Student: What surface does this nanobody cover on its target, the T9SS type A sorting domain-containing protein from Candidatus Poseidoniales?

The target sequence is: MQNTNYLNILENEDHTPSEYSLLPAYPNPFNGLVNIPFAVPYQTNSKIIIFNVIGQKVNEISIEHFGTGKHTINWNGENELGHDVGSGIYFAQLDIEGARDFQKLVYLK

The starting nanobody is: EVQLVESGGGQVETGGSLRLSCQASGSLSSLFSVAWFRQRPGKEREFVATIVIPFDELTYGSSVKGRFTISRDNAKSTVYLQMNSLKPEDTAVYYCYAVSPRSDSWGQGTQVTVSS

In silico complex, binder last:
């Protein structure tokens, strides 16, 4: 027995994205690895940048190789040199021409 | 590039209060964060407080927590630092620092002097 509302929800989740966006990160808080989902309307030069609370970049992750759809990358709480950045509040920024989006990450190692 | 103008510095007695202002040239909503740093005589520039604009997330340096409060007024494109219970060791040049998705900017600084 199918619920019509359930099917409509599934169809909406499969809809092709019309714009780049970040989706809620999980788990959050995280203690080792956080998943950062995002939507891609078309493939282009793009990245996700991780910042601390004073706006210093701690890492970046290229997403330019992802095509149309919804995808997930992860972050392990390390800077570009592979060193742990420590417990705290961090922010993921979607960096692409014309649009910016952010997600708060709470790191509790 | 965002331009930042600090004001509100001056001389005050120990235990006194001052409010610093940092006015941004554009809307605060275009910024990721606005922070206050200070440079005490003979010391490196050190973190004081920050507000992360999209989330209203406030963070304070340990030496000022409980005495200083960061806040904002979007209509005036201004971030404030309310400094209470001032001590001589709070004497410094205070700098506003803003980060946007494309760039970061420092203000010119405003002097705060706390007398005994």
């Amino acid at each position: 027995m199918q619920n019509t509302n359930y099917l409509n929800i599934l169809e909406n989740e499969d809809h092709t994205p019309s714009e780049y966006s970040l989706l809620p990160a999980y788990p959050n808080p995280f203690n080792g690895l956080v998943n950062i989902p995002f939507a891609v309307p078309y493939q282009t030069n793009s990245k996700i940048i991780i910042f601390n609370v004073i706006g210093q970049k701690v890492n970046e992750i290229s997403i330019e190789h992802f095509g149309t759809g919804k995808h997930t990358i992860n972050w392990n709480g390390e800077n570009e040199l592979g060193h742990d950045v420590g417990s705290g509040i961090y922010f993921a920024q979607l960096d692409i021409e014309g649009a910016r989006d952010f997600q708060k990450l709470v790191y509790l190692k | 590039e965002v331009q930042l103008v600090e004001s509100g510095g001056g001389q005050v007695e120990t235990g006194g209060s001052l409010r610093l202002s940092c006015q941004a040239s554009g809307s605060l909503s275009s910024l990721f964060s606005v922070a206050w740093f200070r440079q005490r005589p003979g010391k490196e520039r050190e973190f004081v407080a920050t507000i992360v604009i999209p989330f209203d997330e406030l963070t304070y340096g340990s030496s000022v927590k409980g005495r200083f409060t960061i806040s904002r007024d979007n209509a005036k494109s201004t971030v404030y630092l309310q400094m209470n219970s001032l001590k001589p060791e709070d004497t410094a040049v205070y700098y506003c620092y803003a980060v946007s998705p494309r760039s970061d900017s420092w203000g010119q600084g405003t002097q705060v002097t706390v007398s005994s």

Tutor: It covers a largely hydrophobic patch. The target's strands present Phe51, Ile89, Phe91 and Lys104, while its loops supply Val53, Ile54, Gly55 and Phe102. Every structure and binding outcome here is a prediction from a modeled interface, and none is measured.

Student: What does the binder mutation F32V do?

Tutor: Phe32, in CDR1, rests against target Phe51, Gly55, Phe91 and Phe102. With valine, predicted affinity decreases. No reliable pose emerges, but valine is probably too short to span that aromatic cluster. The starting design remains the parent sequence, meaning the best so far, on which each new design is built and judged.

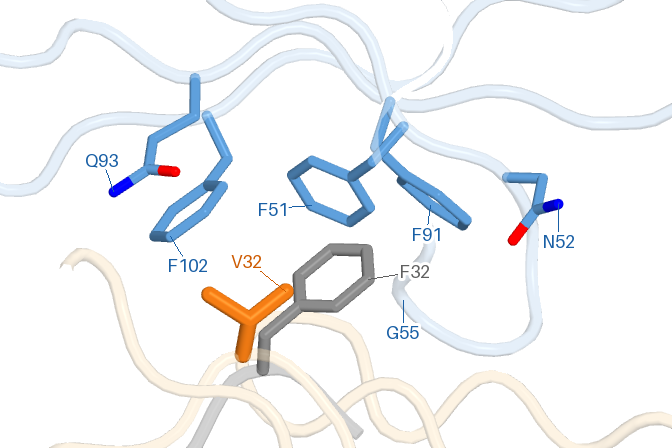
F32V near target Phe51, Gly55, Phe91 and Phe102, with the old side chain gray, the new one orange and target residues blue. Only one of the repeated predictions is pictured each time, with dashes for its possible hydrogen bonds; the discussion ignores those that don't recur across predictions.

Student: And T50K, in CDR2?

Tutor: Thr50 hydrogen-bonds to the backbone of target Val53 and touches both Val53 and Ile54. The design underperforms in silico. Its placement is uncertain, though a long, charged lysine plausibly fits poorly against this nonpolar loop.

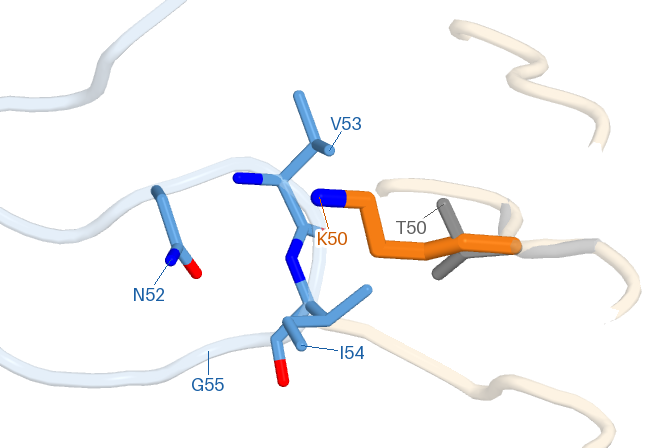
T50K, laid onto the parent's pose, beside target Val53 and Ile54.

Student: How does F55I fare?

Tutor: The binder's Phe55, also in CDR2, lies against target Phe91, Phe102, Gln103 and Lys104. The isoleucine version is predicted to bind more weakly, with no trustworthy pose. Isoleucine is still hydrophobic, so the ring's size or flat shape may be what matters.

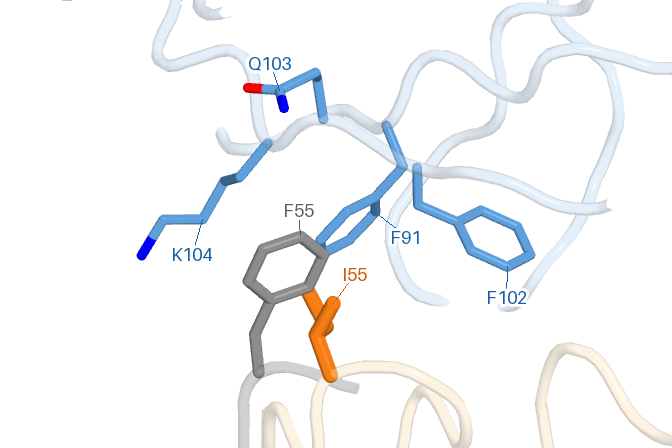
F55I with target Phe91, Phe102, Gln103 and Lys104.

Student: What about F32L and F55L together?

Tutor: The two binder rings share target Phe91 and Phe102 as partners. Predicted affinity decreases, and the new contacts are unresolved. Leucines may be poor substitutes for ring-to-ring packing, but this design cannot apportion the loss between them.

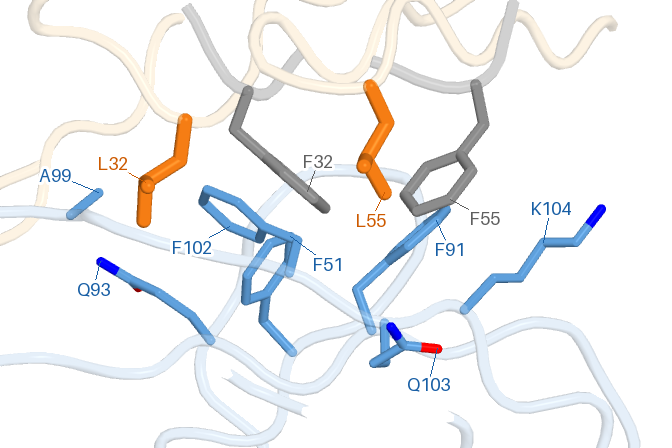
F32L and F55L among target Phe51, Phe91, Phe102 and Lys104.

Student: What happens with V99S, in CDR3?

Tutor: Val99 sits against target Gly55. This design outperforms the parent sequence in silico, so V99S is carried forward. Ser99 hydrogen-bonds to the Gly55 backbone, and binder Ser33 gains both packing with target Ile54 and a hydrogen bond to its backbone. Glycine leaves its backbone accessible, so a small polar neighbor may suit it and let the loop settle closer.

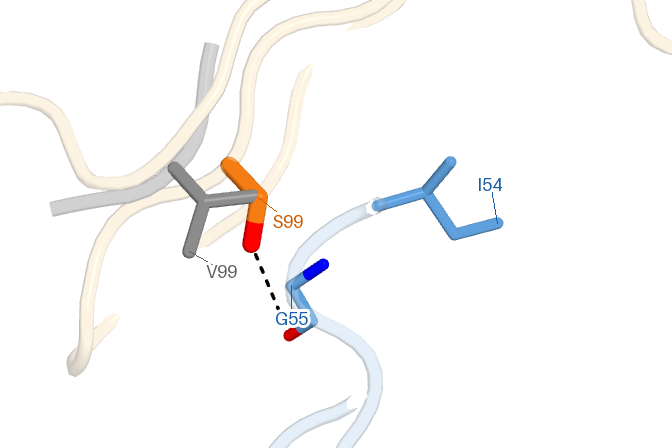
V99S beside target Ile54 and Gly55.

Student: What does Y97R do on that background?

Tutor: Tyr97, in CDR3, leans on target Ile54. With arginine, the nanobody is predicted to bind more weakly. Arg97 hydrogen-bonds to the Ile54 backbone, and binder Thr59 and Pro101 pick up target Val53 and Gln93, respectively. However, binder Ser33 loses its hold on Ile54, and Thr50 its packing with Val53. Those losses, along with the missing ring, seem to outweigh the gains.

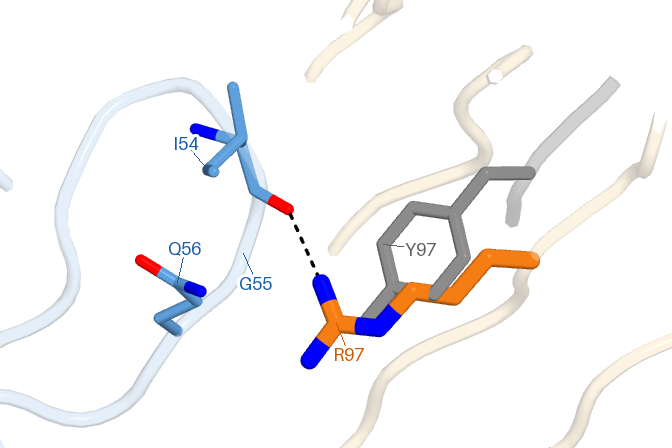
Y97R near target Ile54, Gly55 and Gln56.

Student: And F55V?

Tutor: Binder Phe55 still covers target Phe91 and the stretch from Phe102 to Lys104. Predicted affinity decreases sharply, leaving no dependable pose. Valine presumably fills too little of the space, which fits the earlier suggestion that this site prefers a broad ring.

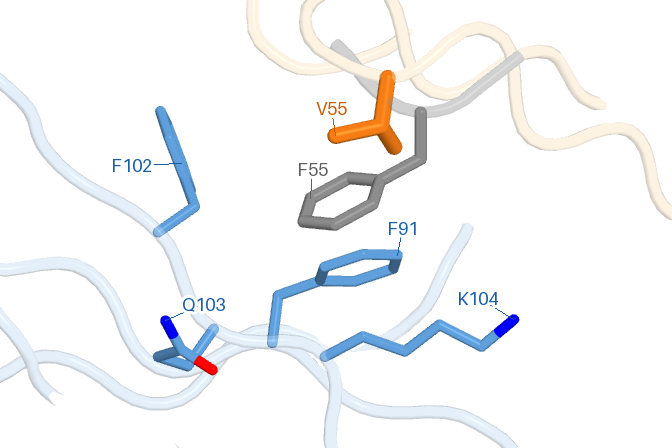
F55V facing target Phe91, Phe102, Gln103 and Lys104.

Student: How about E57I, in CDR2?

Tutor: Glu57 forms a salt bridge with target Lys104 and touches Ile89 and Phe91. The design underperforms by a wide margin in silico. Its geometry is uncertain, but isoleucine cannot pair with a positive charge, and added hydrophobicity apparently does not compensate.

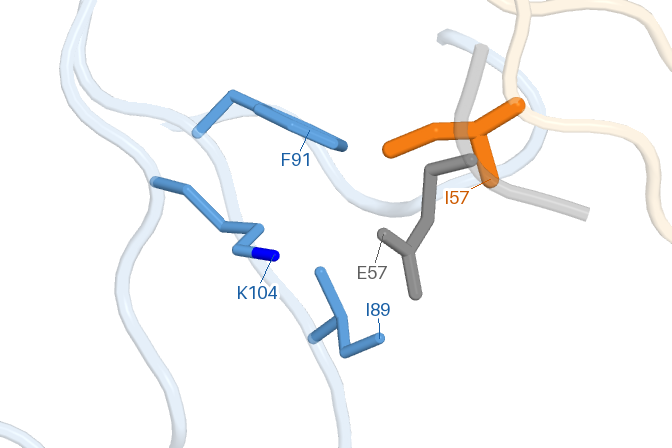
E57I with target Ile89, Phe91 and Lys104.

Student: What comes of S99R?

Tutor: Ser99 has that hydrogen bond to the backbone of target Gly55. Arginine decreases predicted affinity. It keeps the bond and adds packing against Gly55, yet binder Ser33 loses its packing with target Ile54. As with valine, a side chain larger than serine here may keep its neighbor from seating well.

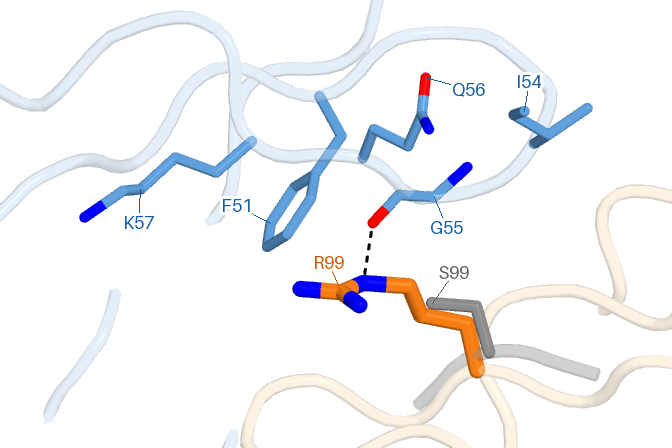
S99R near target Phe51, Ile54 and Gly55.

Student: Suppose S29E is combined with Y97A?

Tutor: Ser29, in CDR1, only grazes target Arg100, while Tyr97 contacts target Ile54. This design is predicted to bind far more weakly and cannot be placed reliably. Removing the ring beside Ile54 is a plausible cause, although neither mutation is tested alone.

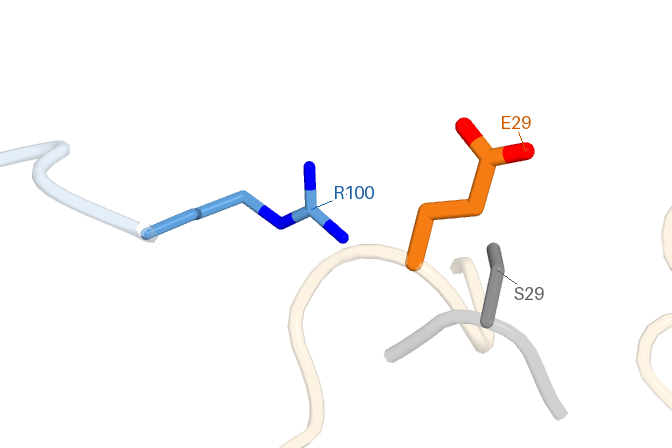
S29E beside target Arg100.

Student: What about D104E, in the binder's CDR3?

Tutor: Asp104 makes no persistent contact with the target. Predicted affinity increases, and D104E joins V99S in the parent sequence. Glu104 has no lasting target contact either, and binder Ser99 loses its hydrogen bond to target Gly55. The contacts do not explain this gain.

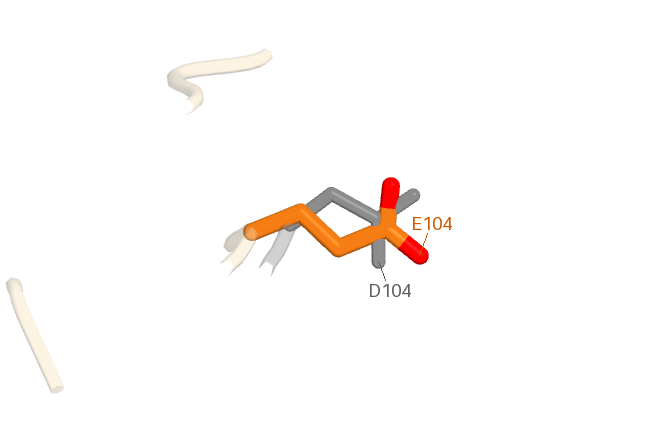
D104E, with no target residue close enough to be drawn.

Student: How does A35P turn out?

Tutor: Ala35, in CDR1, just brushes target Ile54. The proline design underperforms in silico. Pro35 packs against Ile54, but binder Tyr97 no longer does. Two of the parent's hydrogen bonds to the target backbone also disappear, from Thr50 to Val53 and from Ser99 to Ile54. Proline is rigid and lacks a backbone NH, so it may distort the surface that receives this loop.

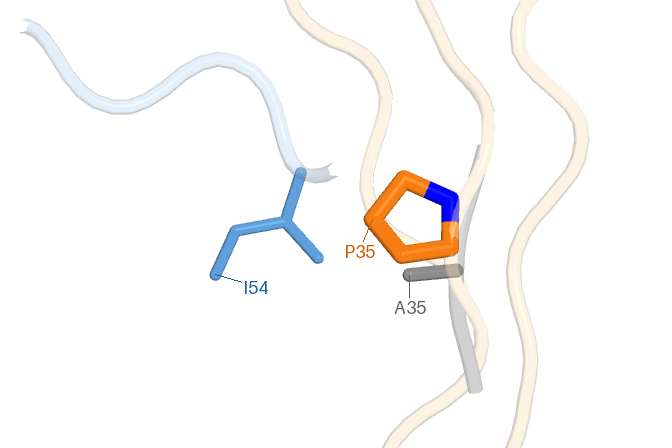
A35P next to target Ile54.

Student: And T50F?

Tutor: Thr50 lies against target Val53 and Ile54, bonded to the Val53 backbone. Predicted affinity decreases greatly, with no credible pose to inspect. Taken with the lysine result, this suggests there is little room for a large side chain, whether charged or hydrophobic.

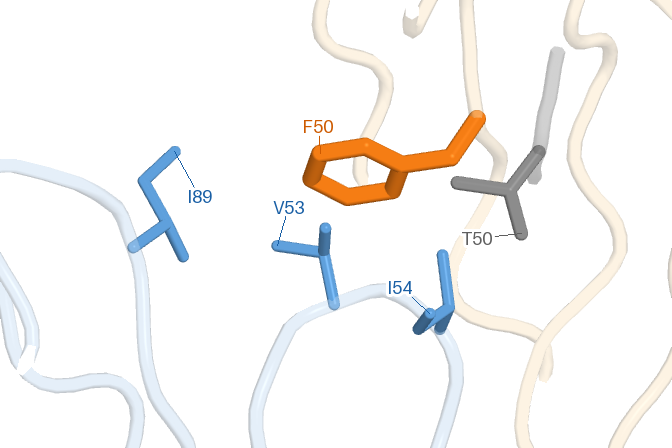
T50F near target Val53, Ile54 and Ile89.

Student: What does S33M do?

Tutor: Ser33, in CDR1, nestles against target Ile54 and hydrogen-bonds to its backbone. With methionine, the design is predicted to bind much more weakly. Its contacts are uncertain, but methionine lacks the hydroxyl and probably crowds the loop.

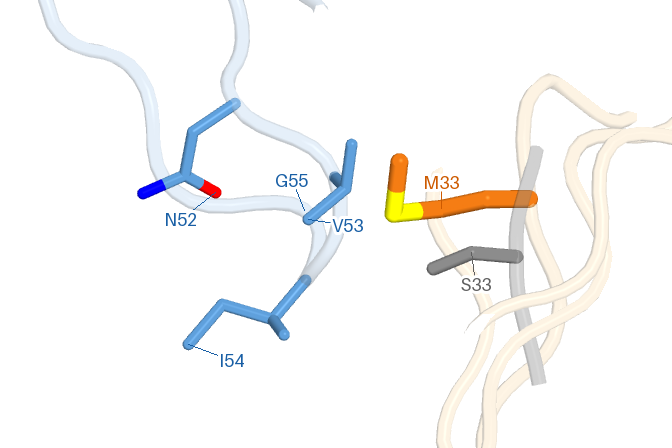
S33M beside target Asn52, Val53, Ile54 and Gly55.

Student: How about P101Y?

Tutor: Pro101, in CDR3, touches target Phe51 in the parent. Predicted affinity is essentially unchanged, so the parent sequence keeps proline. Tyr101 reaches target Gln93, Arg100 and Phe102 instead, while binder Ser99 loses its hydrogen bond to target Ile54. The gains and losses may simply cancel.

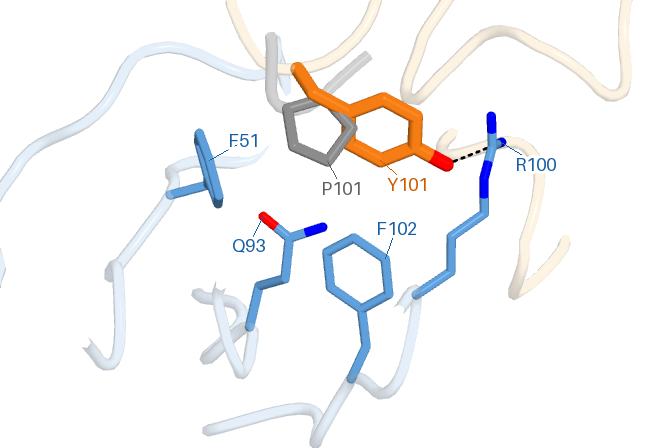
P101Y among target Phe51, Gln93, Arg100 and Phe102.

Student: What happens with S100N plus S103A?

Tutor: Neither of these CDR3 serines is in steady contact with the target. The design outperforms its parent in silico, and both mutations are kept. The new residues also lack stable target contacts. Elsewhere, binder Tyr97 gains a hydrogen bond to the target's Ile54 backbone as Ser99 loses its own, and binder Pro101 adds packing with target Gly55 and Phe102. The pair may reshape CDR3, though neither can be credited separately.

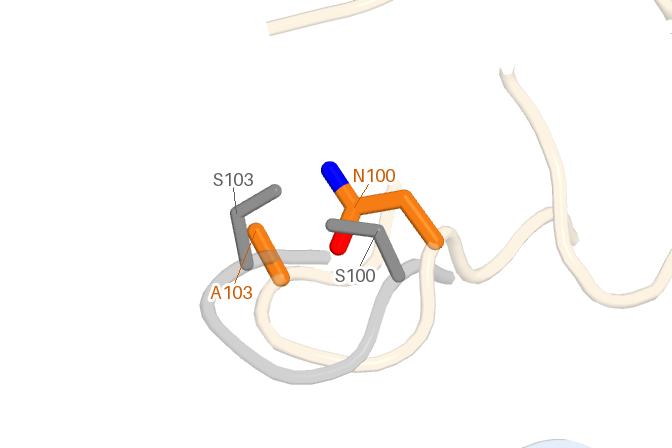
S100N and S103A, with no target residue near enough to be drawn.

Student: And S33N?

Tutor: Ser33 still touches target Ile54 and bonds to its backbone. Asparagine underperforms heavily in silico, and no convincing pose emerges. Since it can form hydrogen bonds yet fares poorly like methionine, serine's small size and exact reach probably matter more than polarity alone.

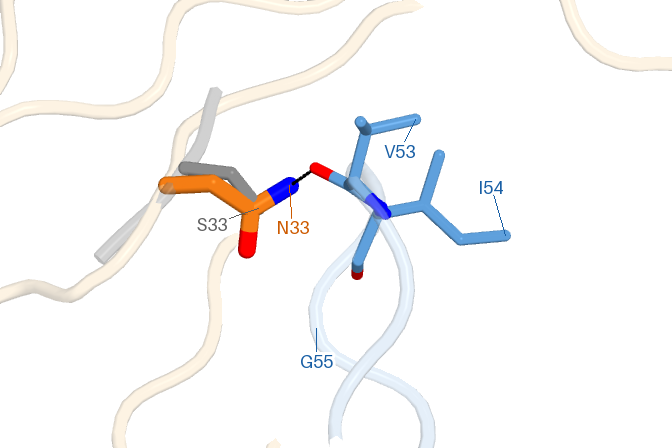
S33N near target Val53, Ile54 and Gly55.

Student: Which design is best overall?

Tutor: The one carrying V99S, S100N, S103A and D104E. It is predicted to bind far more tightly than the starting nanobody, and its interface is modeled with confidence.

Its sequence is: EVQLVESGGGQVETGGSLRLSCQASGSLSSLFSVAWFRQRPGKEREFVATIVIPFDELTYGSSVKGRFTISRDNAKSTVYLQMNSLKPEDTAVYYCYASNPRAESWGQGTQVTVSS

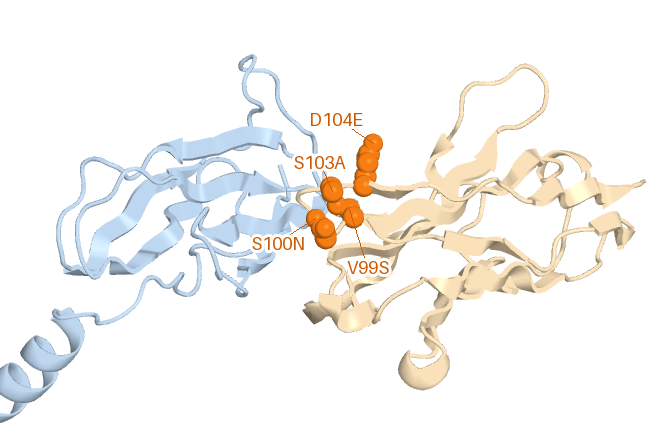
The whole final complex, with the target pale blue, the binder pale orange and side chains that differ from the start as orange spheres.

Student: So what does this target want from a binder?

Tutor: The predictions favor a close fit around the target's Val53 to Gly55 loop. Binder Phe37, Phe47 and Tyr97 surround Ile54 with rings, while the small Ser33 and Thr50 fit beside it, and Ser33 and Tyr97 hydrogen-bond to its backbone. At binder position 99, serine is preferred to valine or arginine.

They also favor aromatic side chains at binder positions 32 and 55, against target Phe91 and Phe102, with binder Val52 bridging target Val53 and Phe91. Charge pairs complete the modeled interface: binder Glu57 meets target Lys104, and binder Arg102, never varied here, pairs with target Asp95 and hydrogen-bonds to Gln93.

The changes to avoid, by these predictions, are smaller aliphatic residues at binder positions 32 and 55, extra bulk at 33 or 50, proline at 35, and loss of Glu57 or Tyr97. Gains in predicted affinity come instead from modest CDR3 mutations, including some at positions with no steady hold on the target.